Nanobody variants against a Thermotoga DUF933 domain-containing protein

Target, a DUF933 domain-containing protein from unclassified Thermotoga: MKLEEELKFLPEEEAEVFRREYNLFGDKRKEFFEKVLKLLNLIRFLTATQNEARSWTIKKGSTAYEAAGLIHSDIQKGFIKVEVIPFERYVEFGSLKKAREAGAVETHGKDYIVREGDVIHFLFRA

Starting nanobody, numbered sequentially: EVQLVESGGGLVQAGGSLRLSCVASGITDGLEYMAWYRQPPGNERDWVATIDDDGTDYADSVKGRFTVSRDNAKNTLYLQMNSLEPEDTATYYCWDNYNGIWGQGTLVTVSS

Predicted complex (target, then binder):
């Protein structure tokens, strides 16, 4: 497992927390969480700023509009659009800006169905 | 870490012009999704203008008079305000959508 390849774009403090969880519980805990999410019909998506990334859990089949509301009602109220890229592709580029310059970012409206592993940037009128 | 500092506000007569600047520090990805808002005295904060990769957009009350632009080499967002009216009197704020950060604001007063 190449954990460091998955963590390289995260802020160092958050990456260290994730390393500690991985080392303490190993692959079995990761597999357990994935099975629980499937049983509960849940998926994960991520948001990232320059200094941090966060994961969010939402019901499979949820729209970008619903995902915005999970994060904050102001984002939902002022919703404009989302920029989306799969996590694996995001890691290849190292930032949303670089991914966009390479043409790897999808732009979608509020009805977009969120996928497992999406990295999403919400544009909204604050 | 990321900070936005507005400047260029002041007192100006109706019909005059001002150029506001918003300098970002601590930015590594540039100014991709930026906006200007304003808060008139005693009122709520209102959207003024947005700039992103798709272009610019403006509130109806400022279209044709205000122009938003950016200089990514200087990490600076600009608002050129022409044909100013007393109702443009407000504290003007810049907004970085990517990082979720407001500036401190710069006061613009337009006298009749």
């Amino acid at each position: 497992m190449k954990l460091e390849e998955e963590l390289k774009f995260l802020p160092e403090e958050e990456a260290e927390v994730f390393r500690r969880e991985y080392n303490l519980f190993g692959d079995k805990r990761k597999e357990f969480f994935e099975k629980v999410l499937k049983l509960l019909n849940l998926i994960r998506f991520l948001t990232a700023t320059q200094n941090e990334a966060r994961s969010w859990t939402i019901k499979k089949g949820s729209t970008a509009y619903e995902a915005a509301g999970l994060i904050h009602s102001d984002i939902q109220k002022g919703f404009i659009k989302v920029e989306v890229i799969p996590f694996e592709r995001y890691v290849e580029f190292g930032s949303l800006k670089k991914a966009r310059e390479a043409g790897a970012v999808e732009t979608h409206g509020k009805d977009y169905i969120v996928r497992e592993g999406d990295v999403i940037h919400f544009l909204f009128r604050a | 870490e990321v900070q936005l500092v507005e400047s260029g506000g002041g007192l100006v007569q109706a019909g005059g012009s001002l150029r506001l600047s918003c300098v970002a520090s601590g930015i590594t990805d540039g100014l991709e999704y930026m906006a200007w808002y304003r808060q008139p005295p005693g009122n709520e904060r209102d959207w003024v203008a947005t700039i992103d990769d798709d272009g610019t957009d403006y509130a109806d009350s400022v279209k044709g008079r205000f122009t938003v632009s950016r200089d990514n080499a200087k990490n600076t967002l600009y608002l050129q305000m022409n044909s100013l009216e007393p109702e443009d009197t407000a504290t003007y704020y810049c907004w970085d959508n990517y990082n979720g950060i407001w500036g401190q604001g710069t006061l613009v007063t337009v006298s009749s």

None of these binders was made or assayed; all structures and binding effects are predictions.

The first variant combined Y33H and N97D. In CDR1, Tyr33 hydrogen-bonded to the target's Glu83 and Arg100 and packed against both, plus His121 and Leu123. In CDR3, Asn97 hydrogen-bonded to the target's His121 and the backbone of Phe122 and Phe124. The predicted consequence was greatly weakened binding. No reliable complex emerged, and either mutation could have broken important hydrogen bonds.

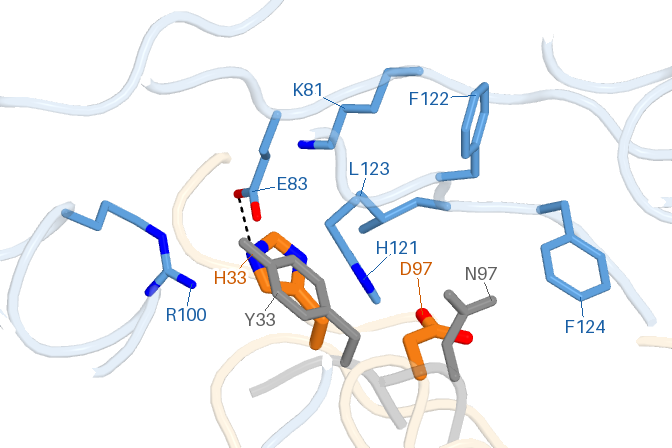
Y33H and N97D near the target's Glu83, Arg100 and His121 to Phe124, with old side chains gray, new ones orange and target residues blue. The close-ups each come from a single predicted structure, whose polar contacts are dashed; the text goes by what most predictions agree on, which may be fewer bonds.

D54F and N97L replaced CDR2's Asp54, salt-bridged to the target's Lys81, and the hydrogen-bonding Asn97. Introduced together, they gave a severely compromised predicted affinity. The binder could not be placed with confidence, perhaps because neither hydrophobic side chain could take over those polar interactions.

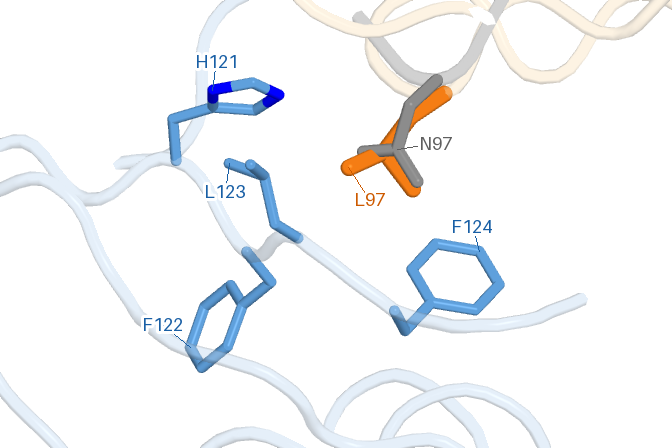
N97L, overlaid on the earlier design's pose, beside the target's His121 to Phe124.

Y33Q and D57R changed Tyr33 and CDR2's Asp57, which only grazed the target's Arg125. By the predictions, the pair was a large loss for binding. The binding mode became uncertain. Glutamine lacks a ring for packing, and Arg57 may have repelled the target's arginine.

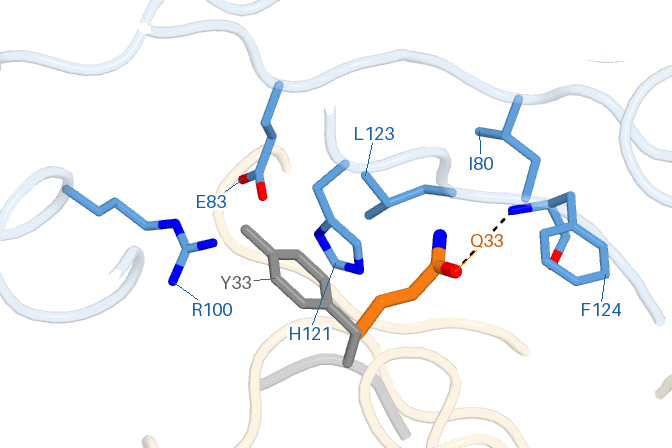
Y33Q near the target's Glu83, Arg100, His121 and Leu123.

Y98L altered CDR3's Tyr98, which lay against the target's Thr49, Gln50 and His121. This variant probably bound less strongly, according to the modelling. Leu98 kept only the His121 contact, suggesting that a broad ring was needed to span the patch.

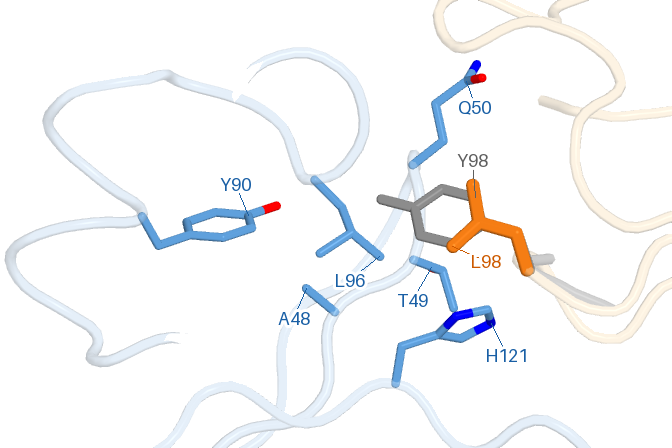
Y98L beside the target's Thr49, Gln50 and His121.

Y33F removed just the Tyr33 hydroxyl, which hydrogen-bonded to the target's Glu83 and Arg100. What this did to predicted binding, relative to the running best, was reduce it. Phe33 touched only the target's Leu123, so the hydroxyl seemed to hold the ring against its other neighbours.

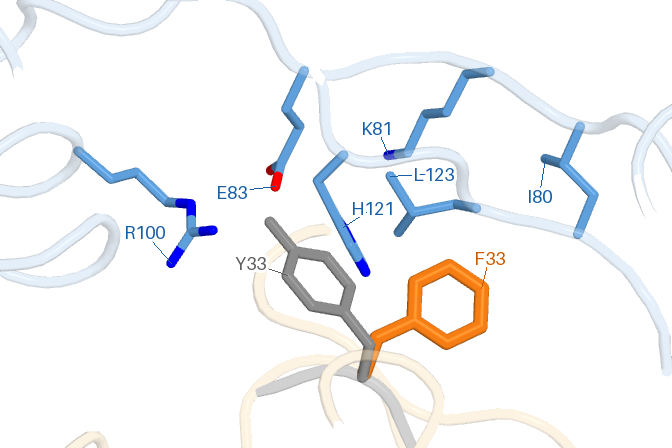
Y33F among the target's Glu83, Arg100, His121 and Leu123.

N99L replaced CDR3's Asn99, hydrogen-bonded to the backbone of the target's Gln50. Applied to this binder, it yielded a much looser predicted complex. No dependable pose was found, plausibly because a leucine side chain cannot satisfy a polar backbone group.

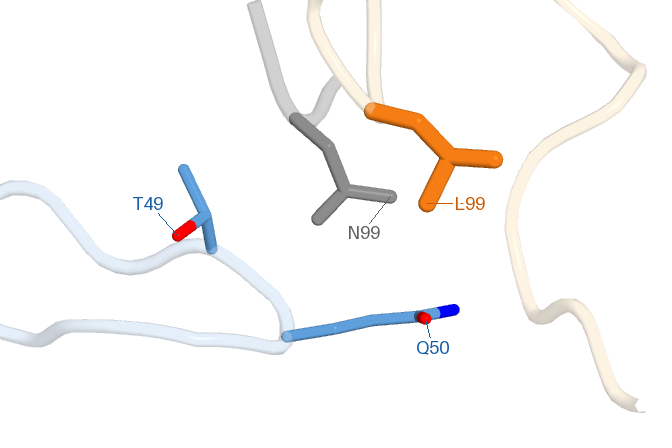
N99L next to the target's Thr49 and Gln50.

G30P and D54L changed CDR1's Gly30, which had no consistent target contact, and Asp54, the partner of the target's Lys81. The computed consequence was sharply weakened binding. The complex was too uncertain to interpret. Proline may have distorted the loop, or the missing salt bridge may have mattered.

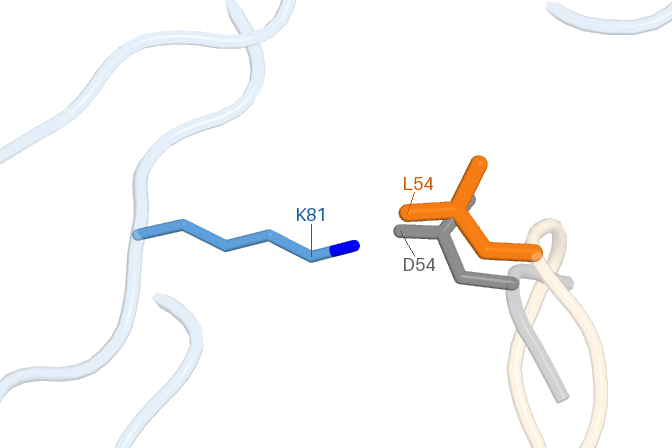
D54L near the target's Lys81.

Y98N put a small amide where Tyr98 covered the target's Thr49, Gln50 and His121. It gave a predicted affinity that was heavily compromised. There was no trustworthy pose. Asparagine fared worse than leucine had, which suggested that this patch needed nonpolar surface as well as size.

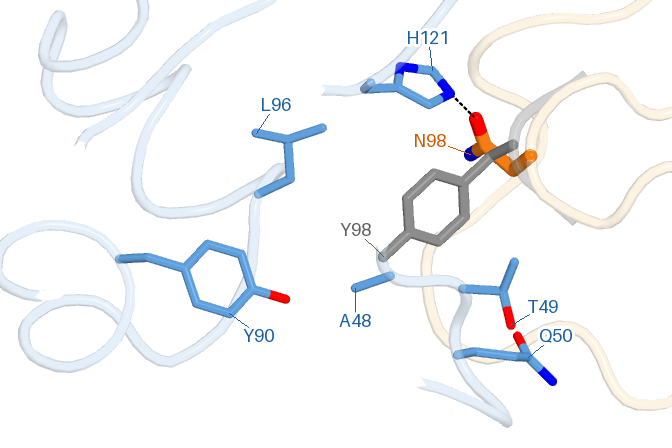
Y98N facing the target's Thr49, Gln50 and His121.

D53W and Y98F changed CDR2's Asp53, salt-bridged to the target's Arg100, and the Tyr98 ring on the target's Thr49, Gln50 and His121. As modelled, the pair was a gain for binding, and it became the running best. Trp53 still packed against the arginine. Phe98 kept tyrosine's contacts and added the target's Ala48 and Leu96, while Asn97 gained contact with the target's Leu123. Either an aromatic face against arginine or a more hydrophobic ring at 98 could have helped.

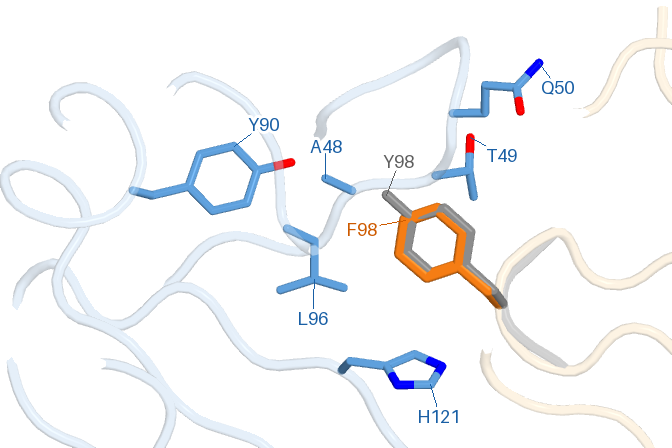
Y98F among the target's Ala48, Thr49, Gln50, Leu96 and His121.

I27V and Y33D changed CDR1's Ile27, which brushed the target's Gln50, and Tyr33, still bonded to the target's Glu83 and Arg100. The variant was predicted to bind far less strongly. It had no well-defined pose. Swapping a ring for a negative charge near Glu83 seemed the likelier cause, though the mutations were not separated.

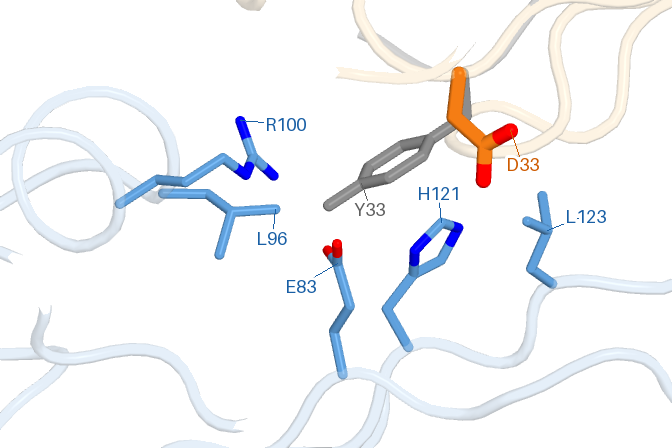
Y33D, overlaid on the earlier design's pose, near the target's Glu83, Arg100 and His121.

W53Y exchanged the ring resting on the target's Arg100. Its effect on predicted binding was to improve it, and Tyr53 was carried forward. Tyrosine kept the arginine contact, while Tyr33 lost its packing on the target's Leu123. The contacts did not explain the gain.

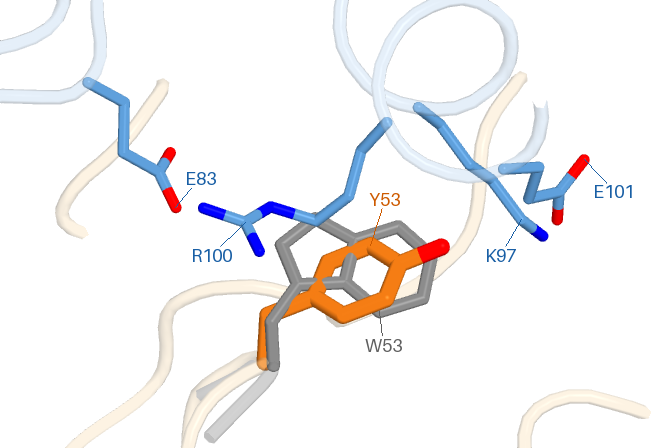
W53Y beside the target's Glu83 and Arg100.

I27R placed a positive charge where Ile27 skimmed the target's Gln50. Applied to the running best, it yielded a looser predicted binder. Arg27 also made little contact, but Glu32 lost the target's Lys97, Tyr33 lost the target's Leu96, and Asn97 lost its hydrogen bond to the target's His121. The effect was probably indirect, through a shift in CDR1.

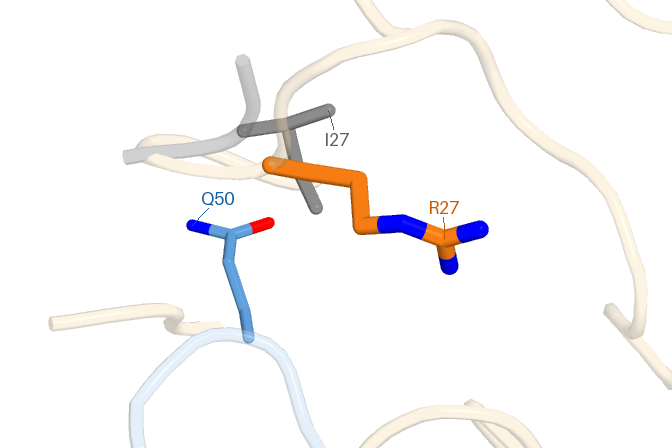
I27R near the target's Gln50.

D29N and Y33F changed CDR1's Asp29, which lay against the target's Lys97, and Tyr33, now hydrogen-bonded to the target's Glu83 and packed on Glu83, Leu96 and His121. The expected consequence was much weaker binding. Asn29 made only glancing contacts, and Phe33 again touched just the target's Leu123. Losing a negative charge near lysine may have compounded the loss of the hydroxyl.

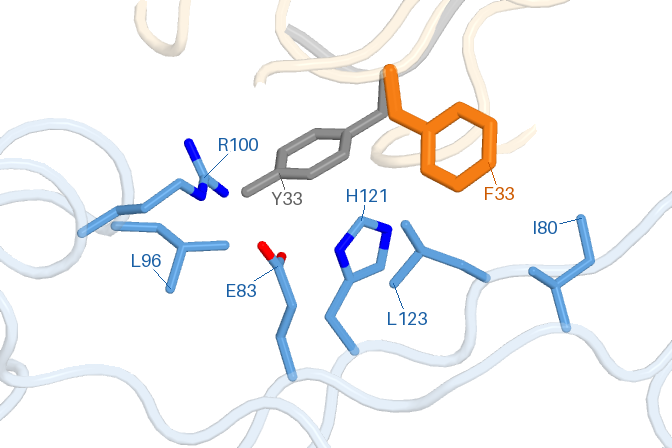
Y33F near the target's Glu83, Leu96, His121 and Leu123.

Y33F and F98Y took the hydroxyl from Tyr33, bonded to the target's Glu83, and added one to Phe98, which covered the target's Ala48 to Gln50, Leu96 and His121. Together they left the computed affinity badly compromised. Phe33 touched the target's His121 and Leu123 but not Glu83, and Tyr98 missed Leu96. A hydroxyl appeared useful beside glutamate and possibly unwelcome beside leucine.

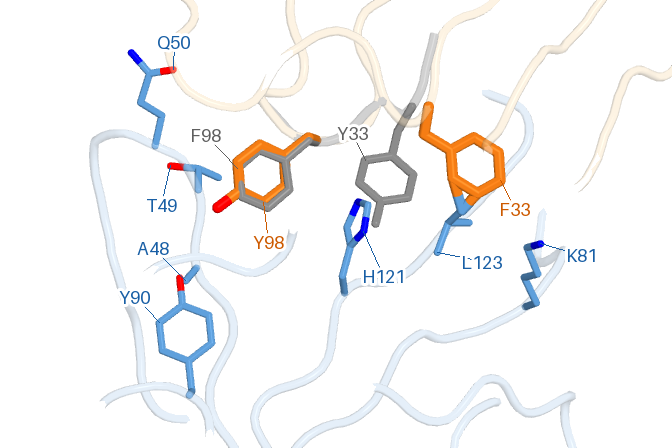
F98Y and Y33F near the target's Thr49, Gln50, His121 and Leu123.

I27Y and G100I changed Ile27, at the fringe of the target's Gln50, and CDR3's Gly100, which had no regular target contact. The pair was a predicted gain for binding and became the running best. Tyr27 stayed peripheral, whereas Ile100 packed against the target's Phe124. Tyr53 gained packing and a hydrogen bond with the target's Glu83, Asn97 now bonded to the target's His121 through its own backbone, and Asp52 lost a salt bridge to the target's Lys81. The added hydrophobic contact was a plausible cause, but neither mutation was tried alone.

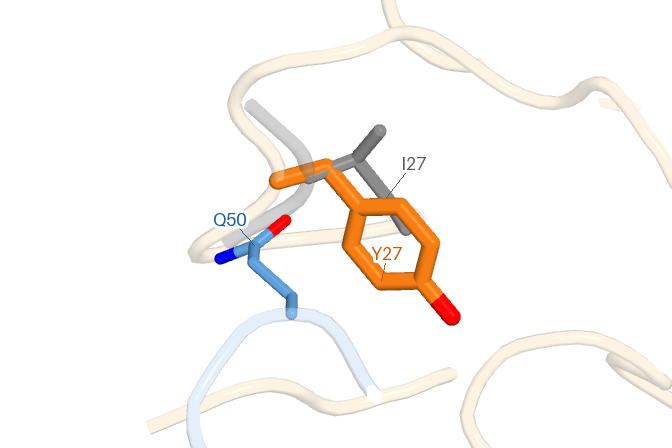
I27Y near the target's Gln50.

Y53N and N97W replaced Tyr53, against the target's Glu83 and Arg100, and Asn97, bonded along the target's His121 to Phe124 strand. The modelled variant probably bound much less strongly. No credible pose remained. Asparagine offered arginine no aromatic face, and tryptophan was likely too bulky to sit against the strand.

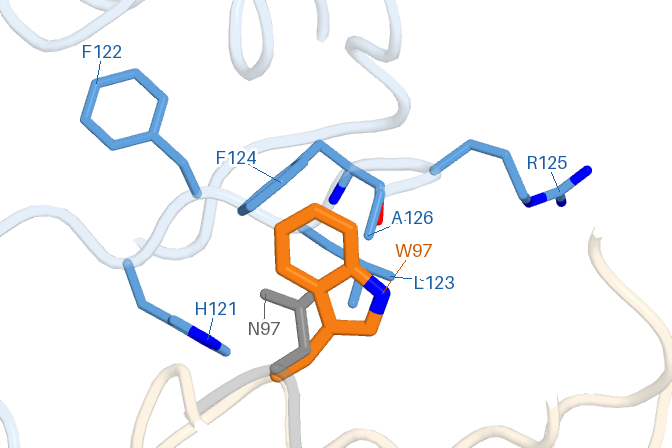
N97W, overlaid on the earlier design's pose, along the target's His121 to Ala126.

D29H altered Asp29, now hydrogen-bonded to the target's Ser95 and packed against its Lys97. What this did to predicted binding was reduce it greatly. His29 bonded to the target's Gln50 instead. Glu32 lost its salt bridge to the target's Arg100 and Tyr53 left the target's Glu83, although Asp52 regained the target's Lys81. A small acidic residue seemed to anchor CDR1 at this target helix.

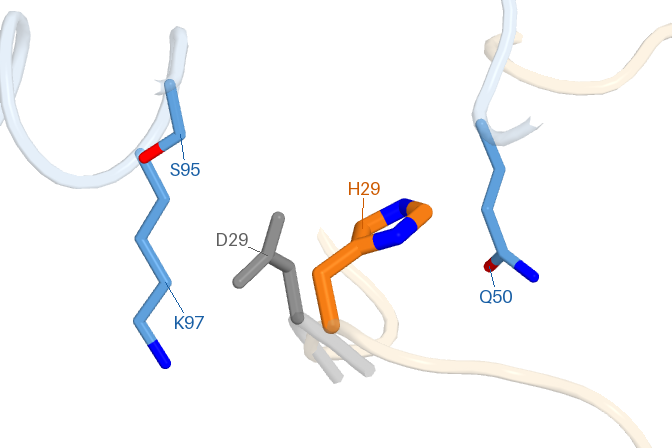
D29H among the target's Gln50, Ser95 and Lys97.

E32L and W95Y changed CDR1's Glu32, which touched the target's Lys97 and salt-bridged its Arg100, and CDR3's Trp95, which covered the target's Phe124 and Ala126. They yielded a far looser predicted binder. Leu32 kept only the lysine contact, and Tyr95 only the alanine. Tyr53 again left the target's Glu83 as Asp52 regained the target's Lys81. The lost charge, the smaller ring or both could have been responsible.

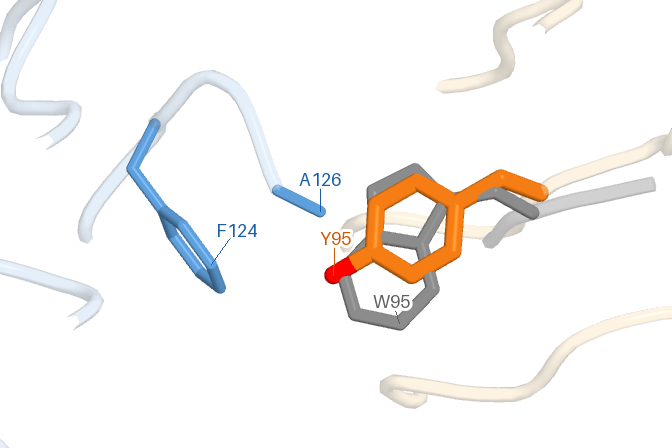
W95Y beside the target's Phe124 and Ala126.

W95I and N99Q changed Trp95, on the target's Phe124 and Ala126, and Asn99, bonded to the backbone of the target's Gln50. The predicted consequence was drastically weakened binding. The pose could not be established. Isoleucine may have left a gap, and the longer glutamine may have misplaced its amide.

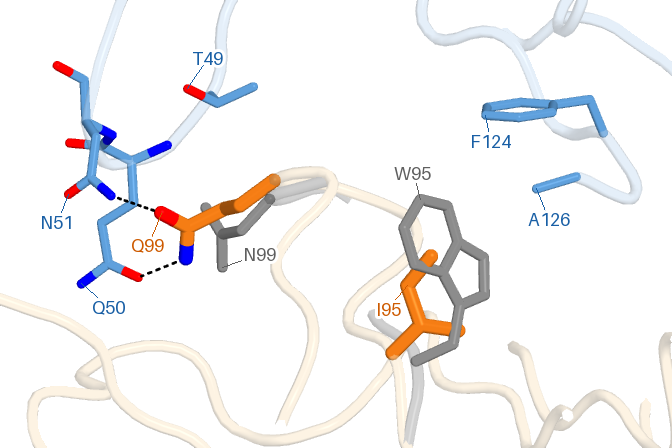
N99Q and W95I near the target's Gln50, Phe124 and Ala126.

The best design overall carried I27Y, D53Y, Y98F and G100I. It had a confidently modelled interface and was predicted to bind far better than the start.

Its sequence: EVQLVESGGGLVQAGGSLRLSCVASGYTDGLEYMAWYRQPPGNERDWVATIDYDGTDYADSVKGRFTVSRDNAKNTLYLQMNSLEPEDTATYYCWDNFNIIWGQGTLVTVSS

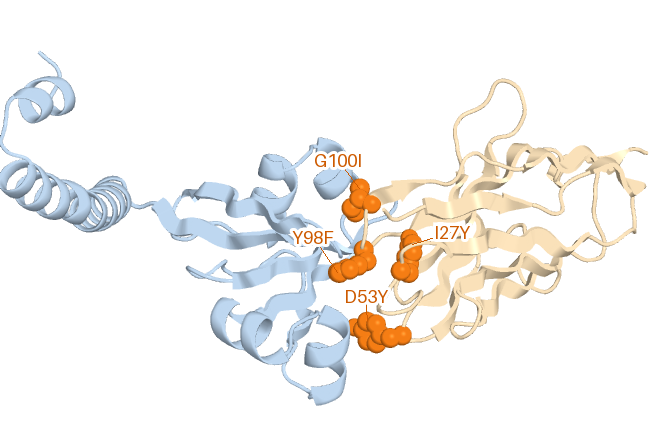
The whole final complex, with the target pale blue, the binder pale orange and side chains that differ from the start as orange spheres.

Against this target, the predictions favor aromatic packing held in place by well-positioned polar groups. The binder's Tyr33 needs its hydroxyl beside the target's Glu83 and Arg100, and tyrosine outdoes tryptophan at neighbouring binder position 53. Binder position 98 needs a ring across the target's Thr49, Gln50 and His121, with phenylalanine also reaching Leu96. The target's Phe124 appears to suit hydrophobic partners such as Trp95 and Ile100, while the binder's Tyr37, Trp47 and Trp102, never varied, cover the target's Arg125 and Ala126.

The predictions also favor keeping Asn97 and Asn99 to bond with the target's backbone, and acidic Asp29 and Glu32 facing the target's Lys97 and Arg100, although Asn97 and Glu32 were only changed alongside other mutations. They argue against removing the Tyr33 hydroxyl, and against leucine or asparagine at binder position 98, leucine at 99, histidine at 29 and arginine at 27.